Replacements in an antibody Fv designed against ThiS

The target was the sulfur carrier protein ThiS from Parashewanella: MIQINYNGDQISIDKNSTILSAIEQAILLRDESISLKGIAVVYNNKVLPRRLWTETVCQQSDELQVFQAVAGG

The starting Fv, with heavy (H:) and light (L:) chains each numbered sequentially, was: VH: EVQLQESGPSLVKPSQTLSLTCSVTGDSVTSALWNWIRKFPGNKLEYMGYIMGRNIKYYNPSLESRISITRDTSKNQYYLQLNSVTTEDTATYFCARLDPNLGLDYWGQGTTLTVSS VL: QAVVTQESALTTSPGETVTLTCRSSTGASISGPLANWVQEKPDHLFTGLIGGTSNRVPGVPARFSGSLIGDKAALTITGAQTEDEAIYFCALRSVGPIVFGGGTKLTVL

Folding the sequences together gives this model.
Amino acid sequence: MIQINYNGDQISIDKNSTILSAIEQAILLRDESISLKGIAVVYNNKVLPRRLWTETVCQQSDELQVFQAVAGG
Amino acid sequence: EVQLQESGPSLVKPSQTLSLTCSVTGDSVTSALWNWIRKFPGNKLEYMGYIMGRNIKYYNPSLESRISITRDTSKNQYYLQLNSVTTEDTATYFCARLDPNLGLDYWGQGTTLTVSS
Amino acid sequence: QAVVTQESALTTSPGETVTLTCRSSTGASISGPLANWVQEKPDHLFTGLIGGTSNRVPGVPARFSGSLIGDKAALTITGAQTEDEAIYFCALRSVGPIVFGGGTKLTVL
């Protein structure tokens, strides 16, 4: 387990989790209603494009911001 | 031990709606990503979609106009509805659990559907 | 759309090491998508083996391991057993749909 900051809150996730897996774990742990289809990700103060969500591995104390993008579709 | 079991009709006519149920024991249908997958003749697997968390859904774009995945937490079940079926929807349908790090770890036994006039 | 390619069939013998591979048609490194391995035994008996490219599902025998080899994902069976005769599917996970390979039929003689 490692600790990351997710949207301002510290959460525990499995070691060696990708960004995609970290978001899924966060949604499940927090019982959130955020859809993966329309979200944007800022990883350590840098926008992370969707193609990199499965190849970027979270580290201890990483900061992850996830929010619903404002767009029609 | 997590167990999944599919149930539903074995025969549906073209243009009708397929409705399947996955019954889950040993885990909650709110605890993971809960999927539908189908296997066509010739060992071709197709990912259909999932339901996750409170009510988050993902559908394969190839099916998005016809598919609905829902659940009932009080019965610990989740459901597949596929509208406007054709003979090309003839397949064995599986429910499966997806863990974010362990992948598709538990599967049901599958239920075979034939679409025929 | 990506196509996932696997060997159609492999033959091995009890006690031998065999490696099954999984490759994306885009030619991109497999390090992008997460590789998952599942086993199908007769009458549609599916069992998850590996998720996240290398994470063994609890209860799966230690002879099964997952790795990356060059631009491919790999499932290695170290010391194959007769009960390992099955079809093995690779599934590549991305933000979009999961894409399955065509499966590898492993025969253990």

All structures and effects on binding described here were computed predictions, not measurements.

Trial 1. H:p.Asn101Arg changed a CDR-H3 residue that hydrogen-bonded to target Asp14, Ser17 and Ser21. Predicted affinity fell, and the starting design was retained. Arginine formed a salt bridge with Asp14 but lost both serine bonds. One charge pair probably could not make up for a compact amide serving several partners.

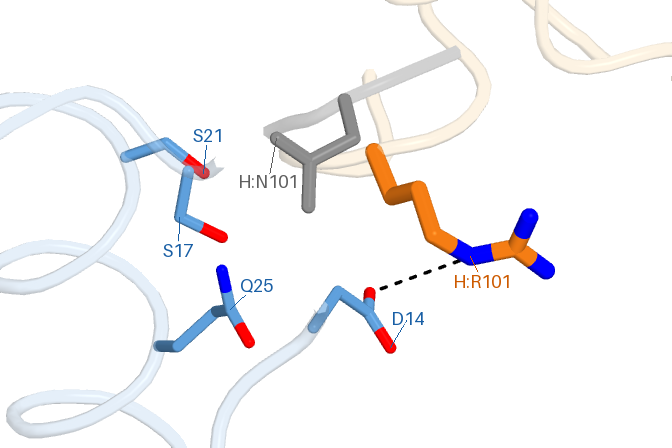
H:p.Asn101Arg near target Asp14, Ser17, Ser21 and Gln25, with the old side chain gray, the new one orange and the target's residues blue. In every panel, a dashed line is a polar contact in that particular model; the discussion ignores those that don't recur across predictions.

Trial 2. H:p.Ile56Val shortened a CDR-H2 side chain resting on target Ile27, Ser33 and Ile34. Predicted affinity rose, making this the best design so far. Valine kept only Ser33 and Ile34, but nearby H:Arg54 gained a backbone-to-backbone hydrogen bond with target Glu32. The smaller side chain may have let the two loops settle together.

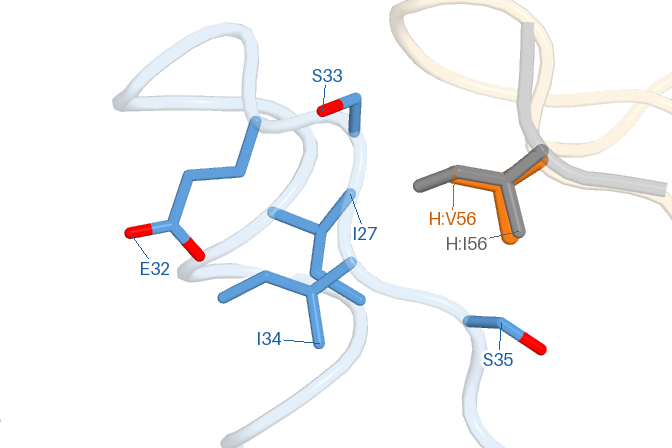
H:p.Ile56Val beside target Ile27, Ser33 and Ile34.

Trial 3. L:p.Gly32Arg added a side chain to a CDR-L1 position that had no consistent target contact in the best design so far. Predicted affinity was higher, and the replacement was carried forward. The arginine's backbone hydrogen-bonded to target Thr54 and Glu55, while L:Ser31 came to rest on target Arg51. Positive charge near Glu55 may have helped, although no salt bridge appeared.

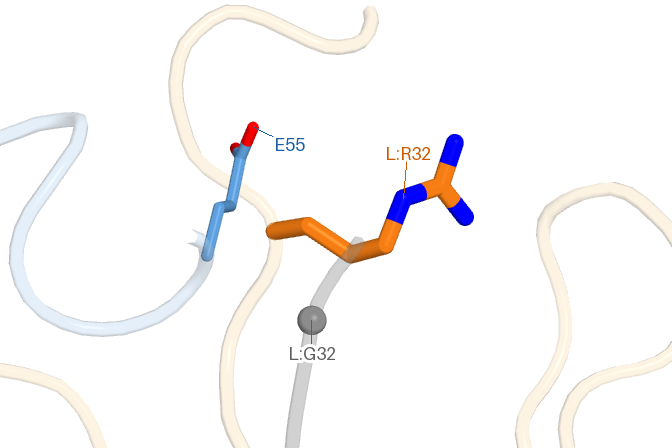
L:p.Gly32Arg near target Glu55, with the old binder laid onto the new pose.

Trial 4. L:p.Arg32Met put an uncharged side chain on the residue whose backbone bonded to target Thr54 and Glu55. Predicted affinity fell, so arginine stayed. Methionine preserved both backbone bonds, which suggested that the arginine side chain itself contributed, perhaps through longer-range attraction.

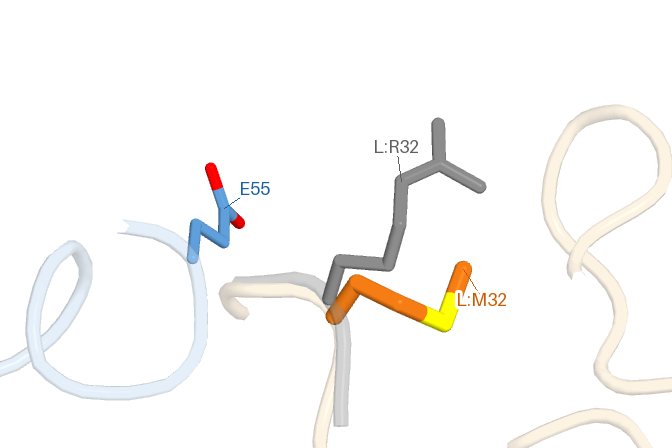
L:p.Arg32Met near target Glu55.

Trial 5. L:p.Arg93Glu reversed the charge of a CDR-L3 residue that formed a salt bridge with Glu24, on a target helix. Predicted affinity fell sharply, and the replacement was dropped. The new glutamate sat close to Glu24, so the likely cause was an attraction turned into a repulsion.

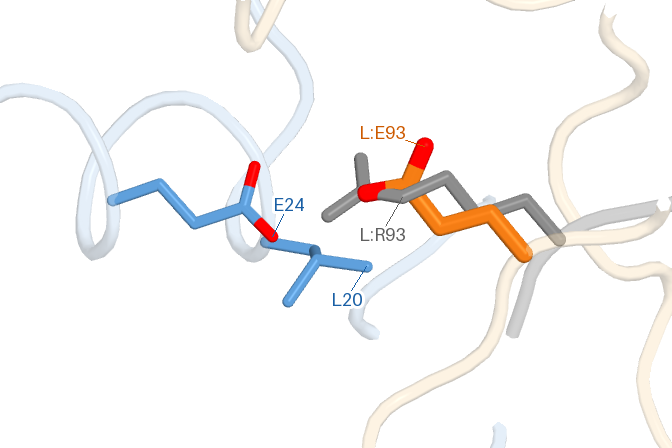
L:p.Arg93Glu beside target Leu20 and Glu24.

Trial 6. H:p.Val56Ala trimmed the CDR-H2 residue lying against target Ser33 and Ile34. Predicted affinity was essentially unchanged, and valine was kept. Alanine touched only Ser33, while H:Met52 reached target Leu36 and the framework residue H:Arg71 formed a salt bridge with target Asp31. These gains may have offset the lost packing.

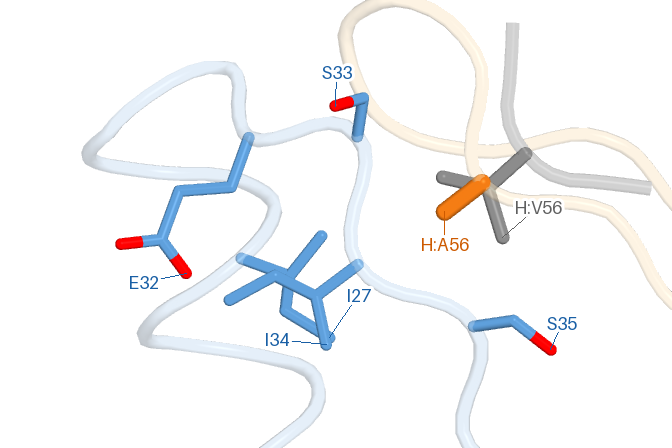
H:p.Val56Ala beside target Ser33 and Ile34.

Trial 7. H:p.Pro100Thr replaced the CDR-H3 proline that lay along target Ser21, Glu24, Gln25 and Leu28. Predicted affinity was much lower, so proline remained. Threonine made a backbone hydrogen bond to Ser21 but packed only against Gln25. The proline ring probably both fitted this helix face and stiffened its own loop.

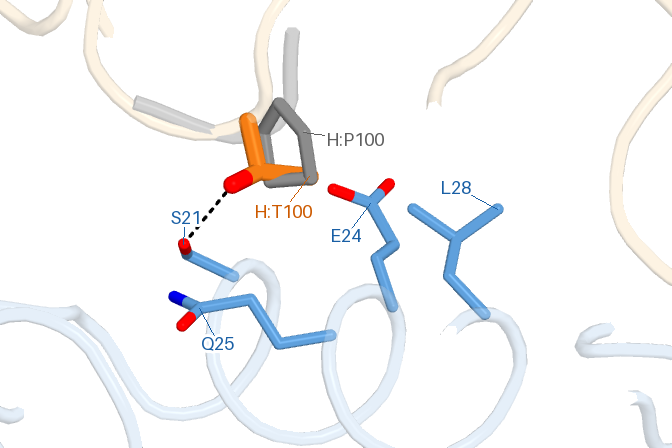
H:p.Pro100Thr against target Ser21, Glu24, Gln25 and Leu28.

Trial 8. H:p.Thr30Val swapped a hydroxyl for a methyl group on a CDR-H1 residue that only grazed target Leu28. Predicted affinity fell, and the replacement was discarded. Valine was just as peripheral, so its own contacts did not explain the result. The effect may have been indirect, since H:Arg54 lost its backbone bond to target Glu32 and its contact with Ser33.

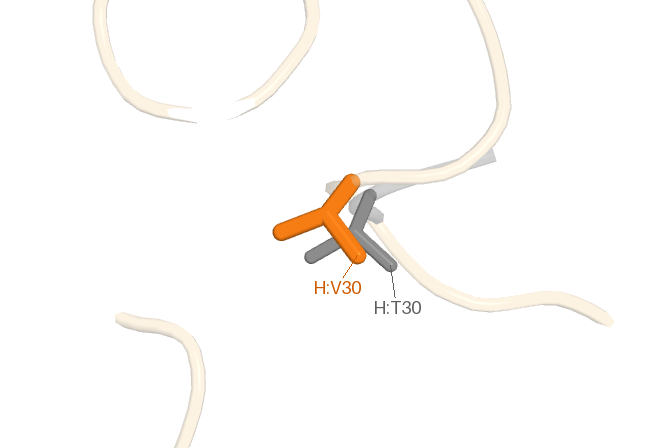
H:p.Thr30Val, with no target residue close enough to be drawn.

Trial 9. H:p.Val56Tyr placed an aromatic ring where valine touched target Ser33 and Ile34. With it, predicted affinity was lower, and valine stayed. Tyrosine lay against target Ser35 and Leu36 instead, and H:Arg54 stopped packing on target Asp31. The ring was probably too large for the original niche.

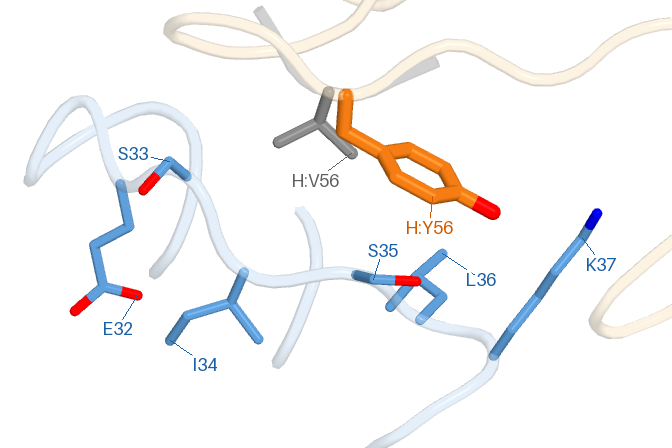
H:p.Val56Tyr along the target loop from Glu32 to Lys37.

Trial 10. H:p.Val56Ile + L:p.Arg32Gln altered both the CDR-H2 contact with target Ser33 and Ile34 and the CDR-L1 residue bonded to target Thr54 and Glu55. Predicted affinity fell steeply, and neither was kept. Both positions held their partners, and glutamine also packed on Glu55, but H:Arg54 lost its backbone bond to target Glu32. Extra bulk and lost charge may both have mattered, though this trial could not separate them.

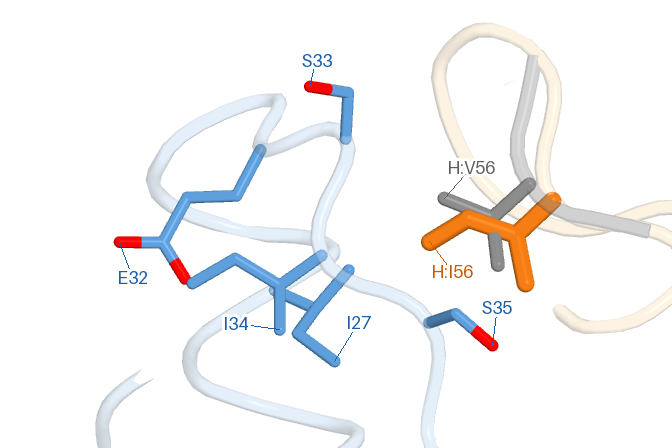
H:p.Val56Ile beside target Ile27, Ser33 and Ile34.

Trial 11. H:p.Gly53Gln gave a side chain to a CDR-H2 glycine that lightly brushed target Ile27, Leu28, Asp31 and Glu32. Predicted affinity was far lower, so glycine remained. Glutamine hydrogen-bonded to the Leu28 backbone and packed against Leu28 and Asp31, yet H:Arg54 lost its backbone bond to Glu32. The added bulk probably disturbed the close fit of the loops, outweighing the new contacts.

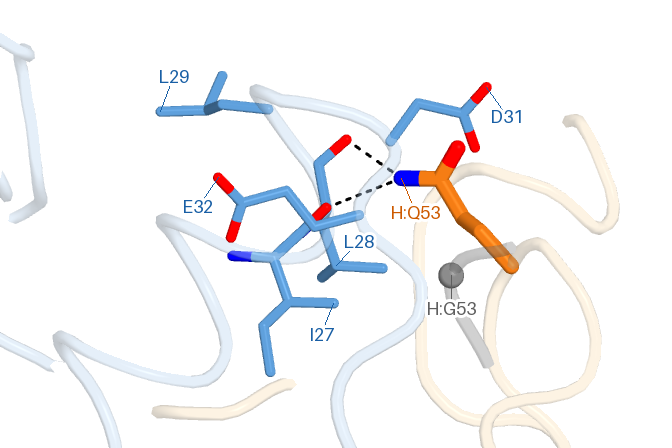
H:p.Gly53Gln among target Ile27, Leu28, Asp31 and Glu32.

Trial 12. H:p.Met52Leu changed the CDR-H2 residue spanning target Glu24, Ile27 and Leu28. Predicted affinity fell, and methionine was retained. Leucine kept the two hydrophobic partners but missed Glu24, and H:Arg54 again lost its backbone bond to target Glu32. A longer, unbranched side chain seemed to follow this surface better.

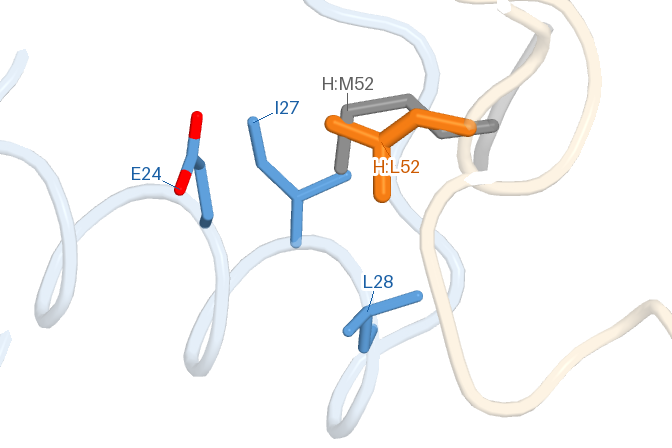
H:p.Met52Leu against target Glu24, Ile27 and Leu28.

Trial 13. H:p.Pro100Val put a branched hydrophobic residue in place of the proline on target Ser21, Glu24, Gln25 and Leu28. A large fall in predicted affinity followed, and the replacement was rejected. Valine reached only Glu24 and Gln25, and H:Asn101 lost its bond to target Ser17. Hydrophobicity alone apparently could not substitute for proline's shape and rigidity.

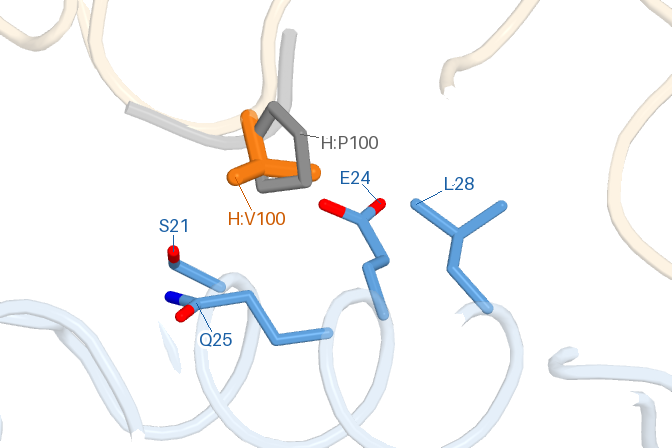
H:p.Pro100Val against target Ser21, Glu24, Gln25 and Leu28.

Trial 14. H:p.Ser31Phe + L:p.Arg32Lys changed a CDR-H1 serine that skimmed target Leu28 and the arginine whose backbone bonded to target Thr54 and Glu55. Predicted affinity was lower, and both were dropped. Phenylalanine gained no real packing, while lysine kept the Thr54 bond and rested against Glu55 without bonding to it. Either could have been responsible, but preserving the positive charge was not enough in this pairing.

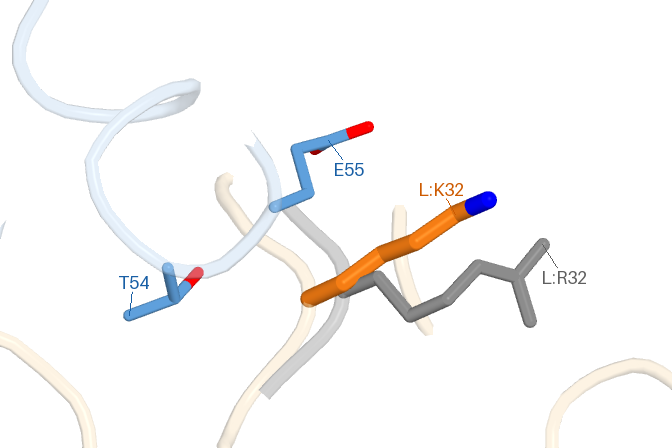
L:p.Arg32Lys near target Thr54 and Glu55.

Trial 15. L:p.Gly96Asp + L:p.Pro97Tyr changed adjacent CDR-L3 residues, neither in steady contact with the target. Predicted affinity rose, and the pair joined the best design so far. Aspartate formed a salt bridge with target Arg50, while tyrosine made no lasting contact. Elsewhere, L:Val95 reached target Leu20, H:Met52 reached Leu36 and H:Arg71 paired with Asp31. The Arg50 bridge was a plausible cause, but tyrosine could have reshaped the loop, and neither replacement was tested alone.

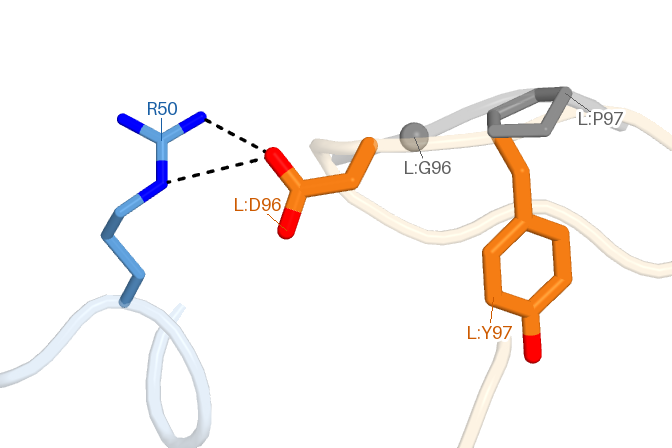
L:p.Gly96Asp + L:p.Pro97Tyr near target Arg50.

Trial 16. H:p.Gly53Asp introduced an acid at the glycine bordering target Ile27, Leu28, Asp31 and Glu32. Predicted affinity fell, leaving the best design so far unchanged. Aspartate sat near the like-charged Asp31, and although H:Asn55 gained a hydrogen bond to target Ser33, H:Arg54 lost its backbone bond to Glu32. As with glutamine, crowding was a likely cause, here accompanied by repulsion.

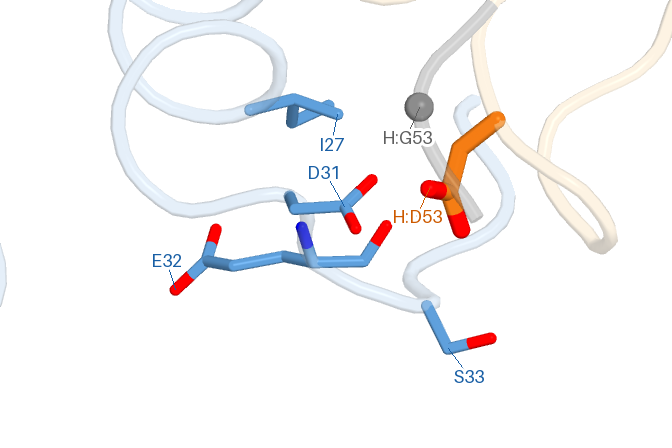
H:p.Gly53Asp near target Ile27, Asp31, Glu32 and Ser33.

Trial 17. H:p.Pro100His substituted a polar aromatic ring for the proline covering target Ser21, Glu24, Gln25 and Leu28. Predicted affinity was lower, and proline stayed. Histidine hydrogen-bonded to target Asp14 but packed only on Ser21 and Gln25, and H:Asn101 lost its bond to target Ser17. The new bond may explain why the fall was smaller than with threonine or valine.

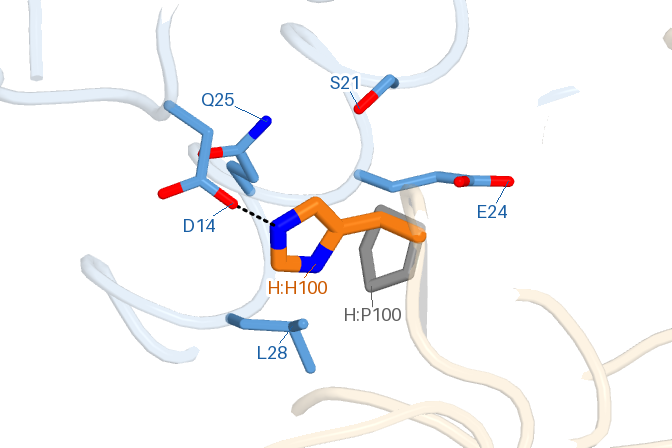
H:p.Pro100His near target Asp14, Ser21, Glu24, Gln25 and Leu28.

The best design overall came from trial 15 and carried H:p.Ile56Val + L:p.Gly32Arg + L:p.Gly96Asp + L:p.Pro97Tyr. Its interface was modelled with confidence, and its predicted affinity was far higher than that of the starting design.

Its sequence was: VH: EVQLQESGPSLVKPSQTLSLTCSVTGDSVTSALWNWIRKFPGNKLEYMGYIMGRNVKYYNPSLESRISITRDTSKNQYYLQLNSVTTEDTATYFCARLDPNLGLDYWGQGTTLTVSS VL: QAVVTQESALTTSPGETVTLTCRSSTGASISRPLANWVQEKPDHLFTGLIGGTSNRVPGVPARFSGSLIGDKAALTITGAQTEDEAIYFCALRSVDYIVFGGGTKLTVL

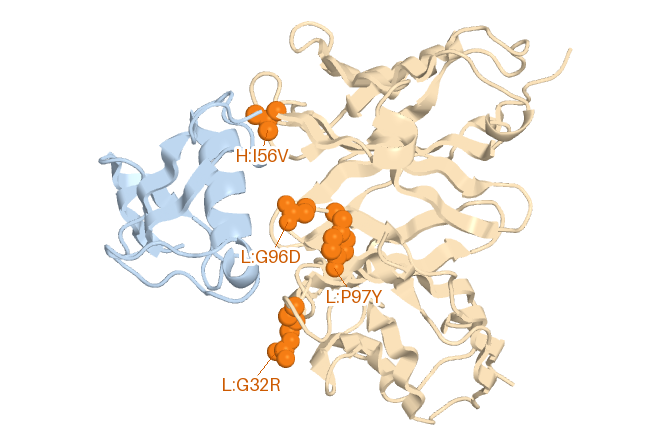
The whole final complex, with the target pale blue, the binder pale orange and side chains that differ from the start as orange spheres.

Against the target helix bearing Ser21, Glu24 and Leu28, the predictions favored proline at H:100, a flexible methionine at H:52 and arginine at L:93 to pair with Glu24. Beside these, they preferred a compact asparagine at H:101, bonding to target Asp14, Ser17 and Ser21.

Along the target loop from Asp31 to Ile34, they favored small residues: glycine at H:53 and valine or alanine at H:56. These appeared to leave room for the backbone bond from H:Arg54 to target Glu32, whose loss accompanied several falls in predicted affinity. On the light-chain side, they favored arginine at L:32 near target Thr54 and Glu55, and L:Asp96 facing target Arg50, tested only together with L:Tyr97. Next to that pair, L:Val95 supplied packing against target Leu20, Arg50 and Trp53.

The predictions argued against acids facing target Glu24 or Asp31, bulk at H:53 or H:56, and giving up H:Pro100. Hydrophobic replacements at the peripheral H:30 and H:31 brought no new packing and no predicted gain.